Residue swaps in a minibinder against a Synechococcales DUF732 protein

The starting design was a 70-residue minibinder that laid its first two helices against a largely helical face of a DUF732 domain-containing protein from Synechococcales. All structures and binding changes described here were computed predictions rather than measurements.

Target sequence, possibly one domain of the protein: MRCLPFSILLSTSASFAQSSLLESVKRNPAEARILCAQFKSMNNNGQSALSPQAIKQLANQRNLSMNNSEILTTYVIGLHCPDVR

Starting binder sequence: NMEGVPPEERARWIRRQLPVIAELIEEKKGTGSFESFKEAVLELLDEYREEAPDNPDLLKRIDEVERLLQ

Predicted complex (target, then binder):
Amino acid sequence: MRCLPFSILLSTSASFAQSSLLESVKRNPAEARILCAQFKSMNNNGQSALSPQAIKQLANQRNLSMNNSEILTTYVIGLHCPDVR
Amino acid sequence: NMEGVPPEERARWIRRQLPVIAELIEEKKGTGSFESFKEAVLELLDEYREEAPDNPDLLKRIDEVERLLQ
Repeated sequence: MRCLPFSILLSTSASFAQSSLLESVKRNPAEARILCAQFKSMNNNGQSALSPQAIKQLANQRNLSMNNSEILTTYVIGLHCPDVR
Repeated sequence: NMEGVPPEERARWIRRQLPVIAELIEEKKGTGSFESFKEAVLELLDEYREEAPDNPDLLKRIDEVERLLQ
């Protein structure tokens, strides 16, 4: 039988910042729905939500780096937005 | 999560997103942002497993995408 202590291995600062980024939509489904509506509106205007322009727009709106904006968009589309491209 | 989406539609949805994720993984490899991206993708793929627990084909595809991170 393995007895494992529940050691708290703190992640690096980068891992913690990434967790905070996604927590805003994990703890608040209304935020995910707002983002999905924004992405669907972009699609209705012929723009991909994963286009560089869309990623930059979200980065500016949420004060995110381009990388974090792309991560947030990928996550929200992957779990909340079945029809968004 | 995928609230209100029927299970069979969830499976089709995940199956369509996995190639997109795979391409993003390959684009991010070798960049300074890869470690942060990898952690977010691992979390997303774990969420997908929770959404499709009884779909062995889909679970296999999820595993294949996760292996791209290694």

On binder helix 1, Trp13 rested on target Gly78 through Pro82, and Lys28 paired with target Glu70. On helix 2, Phe37 met target Ile71, while Leu44, Glu47 and Tyr48 gathered around target Leu79. Each step altered the best design so far, called the template. Residues belong to the binder unless marked as the target's.

1. Serine 36 to tryptophan and glutamate 39 to asparagine were combined on helix 2. Ser36 had grazed target Ala14, Gln18 and Ile71, and Glu39 had hydrogen-bonded to target Ser15. The pair was predicted to disfavor complex formation and was dropped. No reliable pose emerged, though the bulky indole may have crowded the interface.

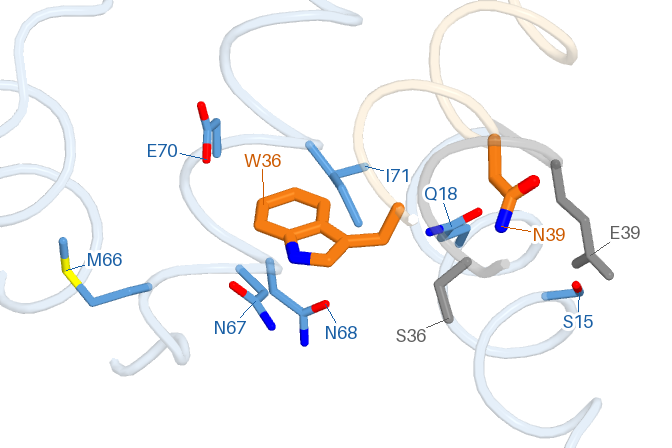
Serine 36 to tryptophan and glutamate 39 to asparagine near target Ser15, Gln18 and Ile71, with old side chains gray, new ones orange and target residues blue. Each close-up shows one of several predicted models, with close polar atoms joined by dashes; the description keeps to bonds found in a majority of the models.

2. Glutamate 43 to aspartate and leucine 44 to methionine altered helix 2, where Glu43 had formed a salt bridge with target Lys26 and Leu44 had touched target Tyr75 and Leu79. Predicted binding was about level with the template, which stayed. The variant's placement was uncertain, but preserving charge and hydrophobicity may have limited the effect.

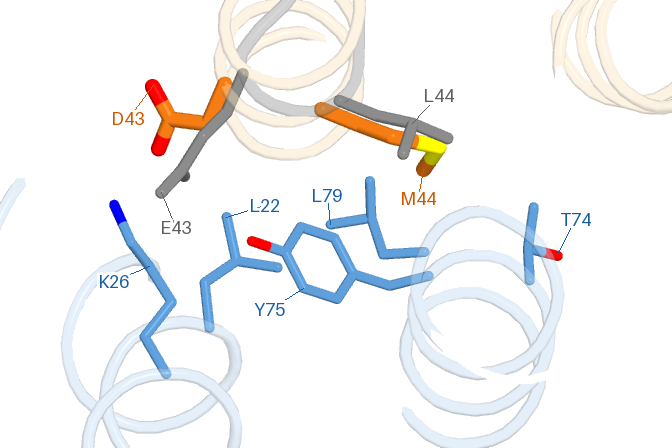
Glutamate 43 to aspartate and leucine 44 to methionine beside target Lys26, Tyr75 and Leu79.

3. Lysine 28 to arginine, on helix 1, accompanied leucine 44 to tryptophan. Lys28 had bonded to target Asn67 and Glu70, and Leu44 had lain against target Tyr75 and Leu79. According to the prediction, the binder became worse at holding the target, and neither swap was kept. Without a dependable pose, crowding by either larger side chain remained a guess.

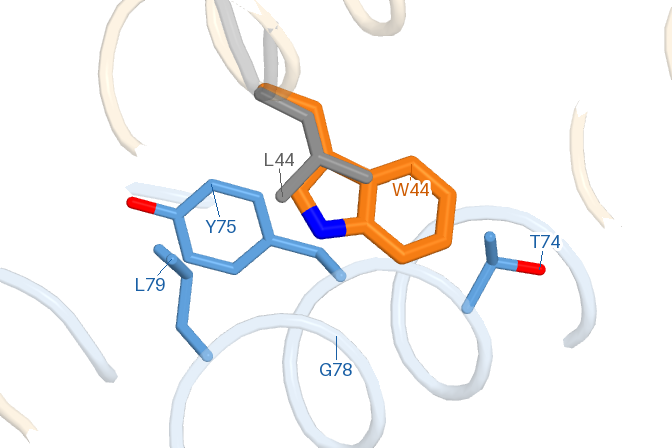
Leucine 44 to tryptophan, overlaid on the template's pose, near target Tyr75 and Leu79.

4. Tryptophan 13 to phenylalanine was paired with phenylalanine 37 to threonine. Trp13 had covered target Gly78 through Pro82 and hydrogen-bonded to the backbone of target Ile77 and Gly78, while Phe37 had touched target Ile71. With both present, the modelled hold tightened, and this became the template. The binder shifted: Phe13 met target Leu79, His80 and Pro82, Thr37 hydrogen-bonded to target Glu70, Gln17 bonded to the backbone of target Ile77, and Leu24 moved from target Thr74 to Leu50. The smaller side chains may have allowed better seating, though neither could be credited alone.

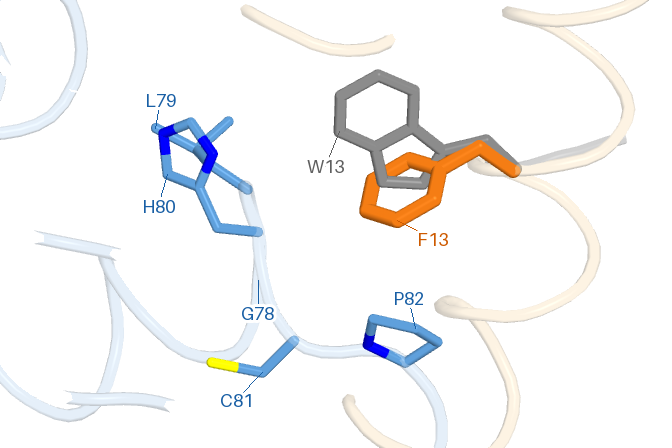
Tryptophan 13 to phenylalanine near target Leu79, His80 and Pro82, with the old binder overlaid on the new pose.

5. Serine 36 to alanine removed a hydroxyl from a residue that had hydrogen-bonded to target Asn67 and touched target Ile71. The swap was predicted to favor complex formation strongly and was carried forward. Ala36 nestled against target Asn67, Glu70 and Ile71, and Ser33 gained contact with target Glu70. A small, helix-favoring, nonpolar residue probably suited this close approach better than a polar one.

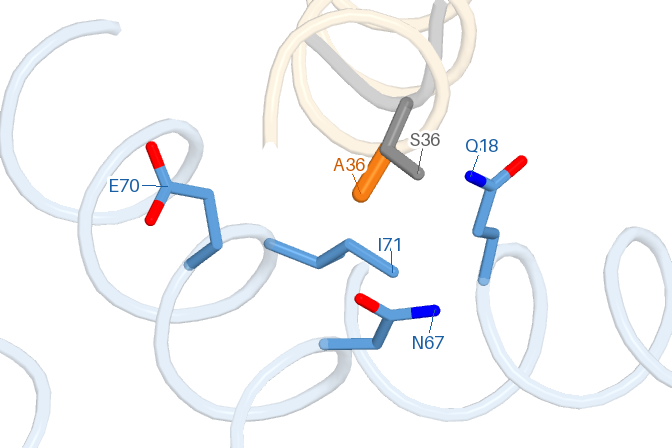
Serine 36 to alanine beside target Asn67, Glu70 and Ile71.

6. Glutamate 43 to tyrosine replaced a side chain that now leaned on target Tyr75. Against the template, the variant was predicted to be a far poorer binder and was discarded. Tyr43 touched target Leu22 and Tyr75 and hydrogen-bonded to target Glu23, but Gln17 lost its backbone bond to target Cys81, and Lys28 its packing against target Leu50 and Glu70. Accommodating the ring may have disturbed helix 1.

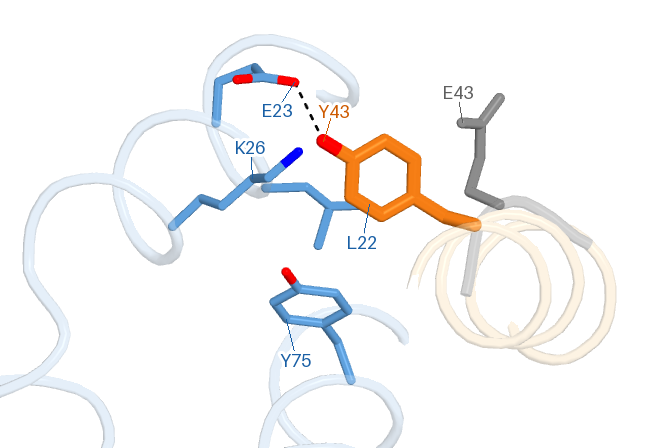
Glutamate 43 to tyrosine among target Leu22, Glu23, Lys26 and Tyr75.

7. Arginine 16 to asparagine, on helix 1, was combined with glutamate 43 to tyrosine. Arg16 had formed a salt bridge with target Asp83, and Glu43 had touched target Tyr75. The prediction made this binder much worse at holding the target, so the template stood. No clear pose was found. Tyr43 had already been costly alone, leaving the effect of removing the arginine unresolved.

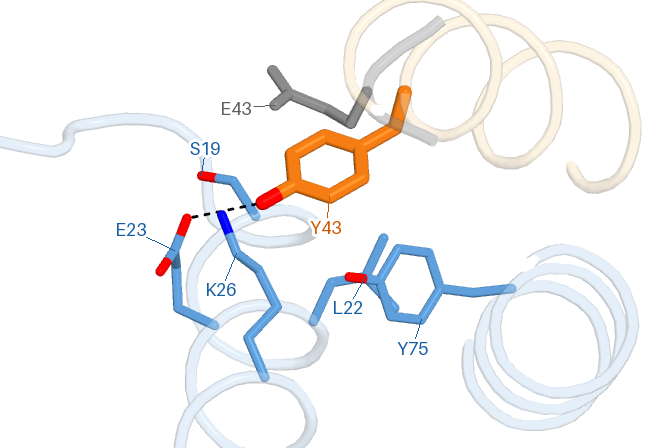
Glutamate 43 to tyrosine near target Ser19, Leu22, Glu23 and Tyr75.

8. Glutamine 17 to glycine came with threonine 37 to phenylalanine. From helix 1, Gln17 had hydrogen-bonded to the backbone of target Ile77 and Cys81, while Thr37 had bonded to target Glu70. With these swaps, the computed hold loosened greatly, and both were dropped. The binder could not be placed reliably. Neither new side chain could form those bonds, and glycine may also have destabilized the helix.

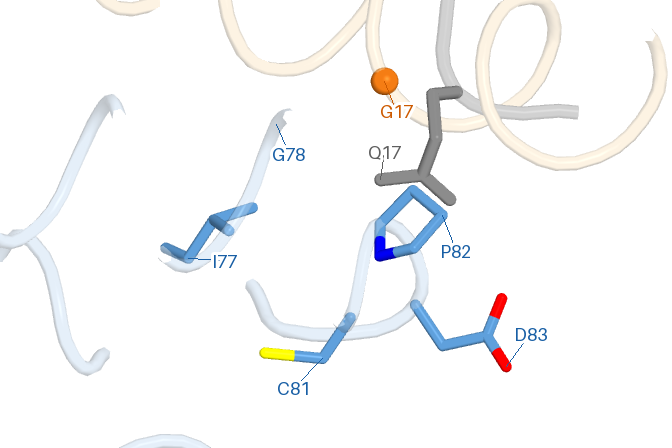
Glutamine 17 to glycine beside target Ile77, Gly78 and Cys81.

9. Threonine 37 to alanine was made alone, at the residue hydrogen-bonded to target Glu70. It was predicted to disfavor complex formation heavily and was not kept. No trustworthy pose resulted. Threonine itself appeared to matter, whether through its hydroxyl or its branched shape.

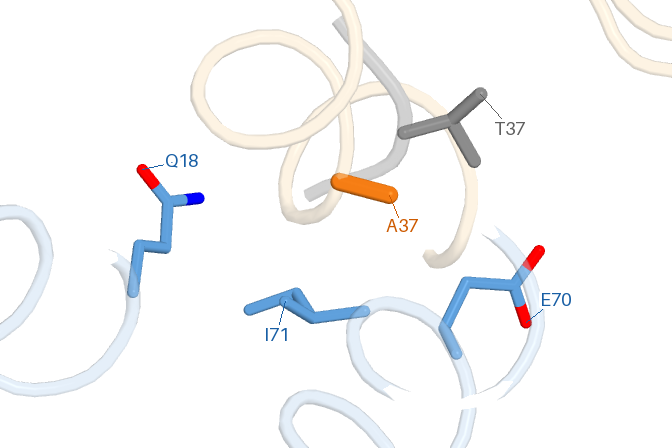
Threonine 37 to alanine, overlaid on the template's pose, near target Glu70 and Ile71.

10. Tyrosine 48 to glutamate changed a helix 2 residue that had lain over target Gly78 and hydrogen-bonded to its backbone. The variant was expected to bind far more poorly than the template, which was retained. Its contacts were uncertain, but a carboxylate could neither cover the glycine as a ring did nor donate a hydrogen bond, plausibly explaining the loss.

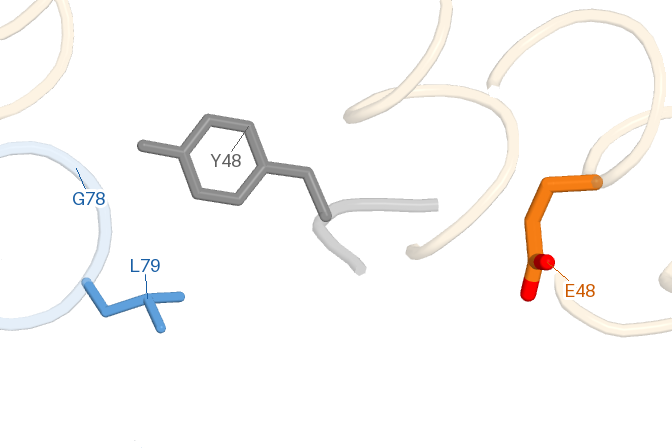
Tyrosine 48 to glutamate, overlaid on the template's pose, beside target Gly78 and Leu79.

11. Glutamate 23 to tyrosine, on binder helix 1, was joined by glutamate 39 to asparagine. Glu23 had only brushed target Arg85, and Glu39 had rested on target Gln18. According to the prediction, the pair made the binder better at holding the target, and it entered the template. Tyr23 lay against target Leu50 and Arg85, Asn39 had no lasting partner, and Arg16 and Glu47 reached target Pro82 and Leu22, respectively. Aromatic packing may have helped, although the swaps were not separated. Thr37 lost its bond to target Glu70, suggesting that this bond was dispensable.

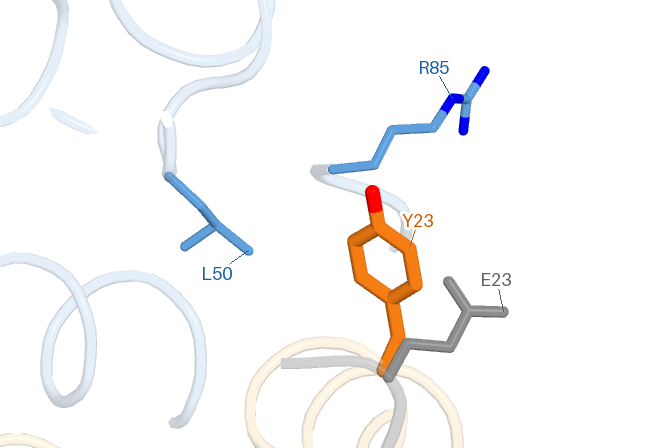
Binder glutamate 23 to tyrosine beside target Leu50 and Arg85.

12. Asparagine 39 to lysine and alanine 40 to leucine changed neighbors on helix 2. Asn39 had lacked a stable contact, whereas Ala40 had sat against target Ile71, Thr74 and Tyr75. With both in place, the predicted hold weakened sharply, and the template stayed. No pose was convincing, but leucine may have overfilled the space that alanine occupied.

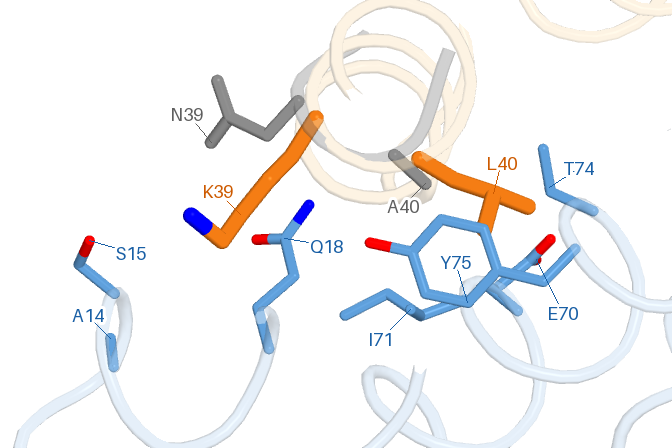
Asparagine 39 to lysine and alanine 40 to leucine, overlaid on the template's pose, near target Gln18, Ile71, Thr74 and Tyr75.

13. Tyrosine 23 to glutamate and leucine 24 to tyrosine moved the aromatic ring along helix 1. Tyr23 had touched target Leu50 and Arg85, and Leu24 target Leu50 and Thr74. Complex formation was predicted to be essentially unaffected, and the template was kept. Binder Glu23 formed a salt bridge with target Arg85, while Tyr24 met target Leu50 and hydrogen-bonded to target Glu70. These gains perhaps offset losses that included the contact of Glu27 with target Leu50.

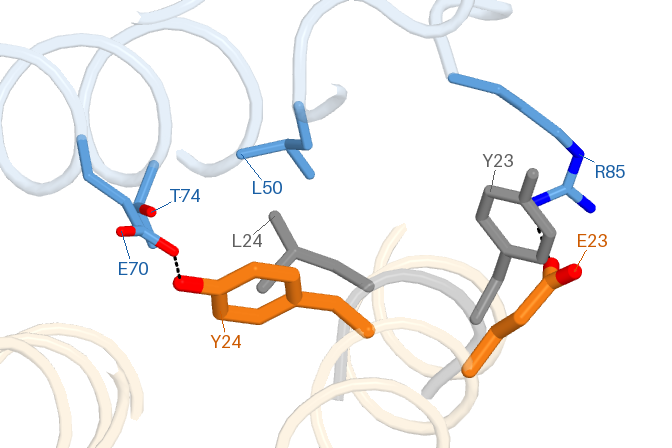
Tyrosine 23 to glutamate and leucine 24 to tyrosine among target Leu50, Glu70, Thr74 and Arg85.

14. Glutamine 17 to serine was paired with threonine 37 to leucine. Gln17 had bonded to the backbone of target Ile77 and Cys81, and Thr37 now only skimmed target Glu70 and Thr74. Relative to the template, the modelled binder was far poorer and was set aside. Ser17 merely grazed target Gly78 and Pro82, Leu37 touched target Thr74, and helix 1 lost contacts with target Leu50 and Arg85. Serine was probably too short to reach the target backbone, though leucine may also have contributed.

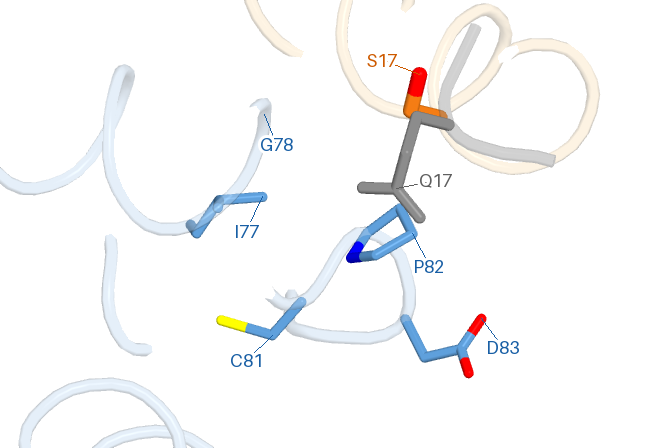
Glutamine 17 to serine near target Ile77, Gly78, Cys81 and Pro82.

15. Arginine 16 to phenylalanine replaced a residue that had lain on target Pro82 and paired with target Asp83. In the prediction, the binder became much worse at holding the target, and the swap was dropped. Although no firm pose emerged, the result suggested that a neutral ring could not replace a flexible, positive side chain beside the aspartate.

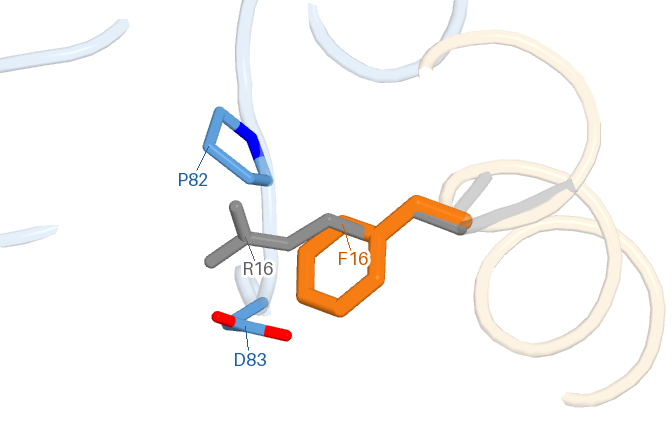
Arginine 16 to phenylalanine, overlaid on the template's pose, beside target Pro82 and Asp83.

16. Lysine 28 to tyrosine accompanied alanine 40 to leucine. Lys28 had bonded to the backbone of target Leu50 and paired with target Glu70, while Ala40 had faced target Ile71, Thr74 and Tyr75. With this pair, the hold was expected to loosen greatly, so the template stood. The pose was unresolved. Leu40, shared with step 12, was a plausible cause, but losing the lysine's charge could also have mattered.

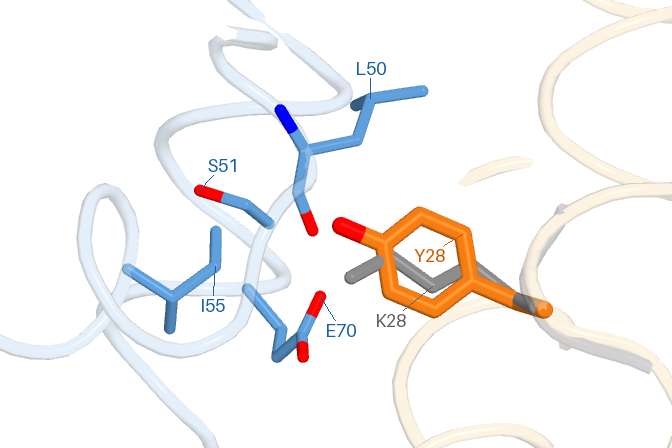
Lysine 28 to tyrosine, overlaid on the template's pose, near target Leu50 and Glu70.

17. Tyrosine 23 to lysine was combined with asparagine 39 to glutamate. Tyr23 had rested on target Leu50 and Arg85, and Asn39 had made no consistent contact. The swaps were predicted to disfavor complex formation strongly and were not adopted. Lys23 found no stable partner. Glu39 and Thr37 hydrogen-bonded to target Gln18 and Glu70, respectively, but Gln17 lost its bond to target Cys81. Lost ring packing and a positive charge near target Arg85 may have outweighed the new bonds.

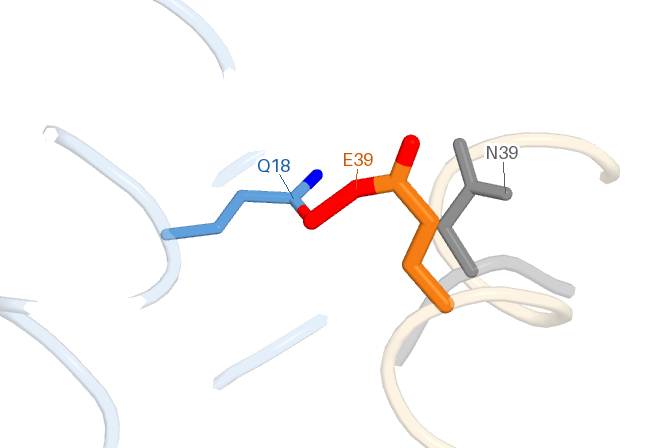
Asparagine 39 to glutamate beside target Gln18.

The best design came from step 11 and was predicted to bind far better than the start. It carried tryptophan 13 to phenylalanine, glutamate 23 to tyrosine, serine 36 to alanine, phenylalanine 37 to threonine and glutamate 39 to asparagine.

Final binder sequence: NMEGVPPEERARFIRRQLPVIAYLIEEKKGTGSFEATKNAVLELLDEYREEAPDNPDLLKRIDEVERLLQ

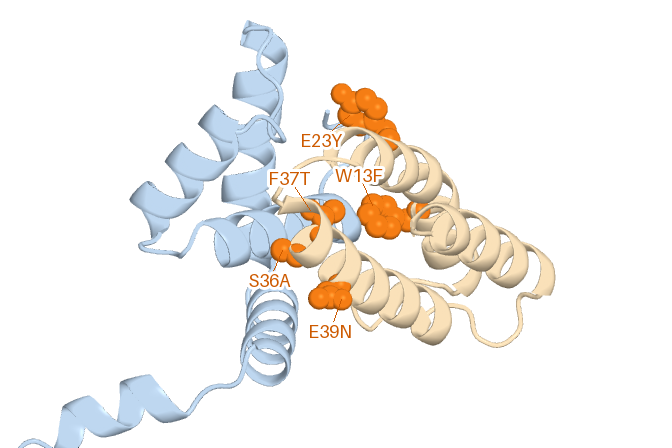
The final complex, with the target pale blue, the binder pale orange and side chains differing from the start as orange spheres.

On helix 1, the predictions favored designs with phenylalanine at 13 against target Leu79 and His80, a positive residue at 16 for target Asp83, and a long polar residue at 17 to reach the backbone of target Ile77 and Cys81. They also favored cover for target Leu50, with tyrosine at 23 or, about equally, Glu23 with Tyr24 on the binder. Lys28 supplied a charge partner for target Glu70.

On helix 2, they favored small side chains at 36 and 40 against target Ile71, threonine at 37, and tyrosine at 48 over target Gly78, with hydrophobic Leu44 alongside. Single swaps argued most directly against Phe16, Ala37, Tyr43 and Glu48. The case against bulk at 36, 37, 40 and 44, short residues at 17 and lysine at 23 rested on paired swaps and was less certain.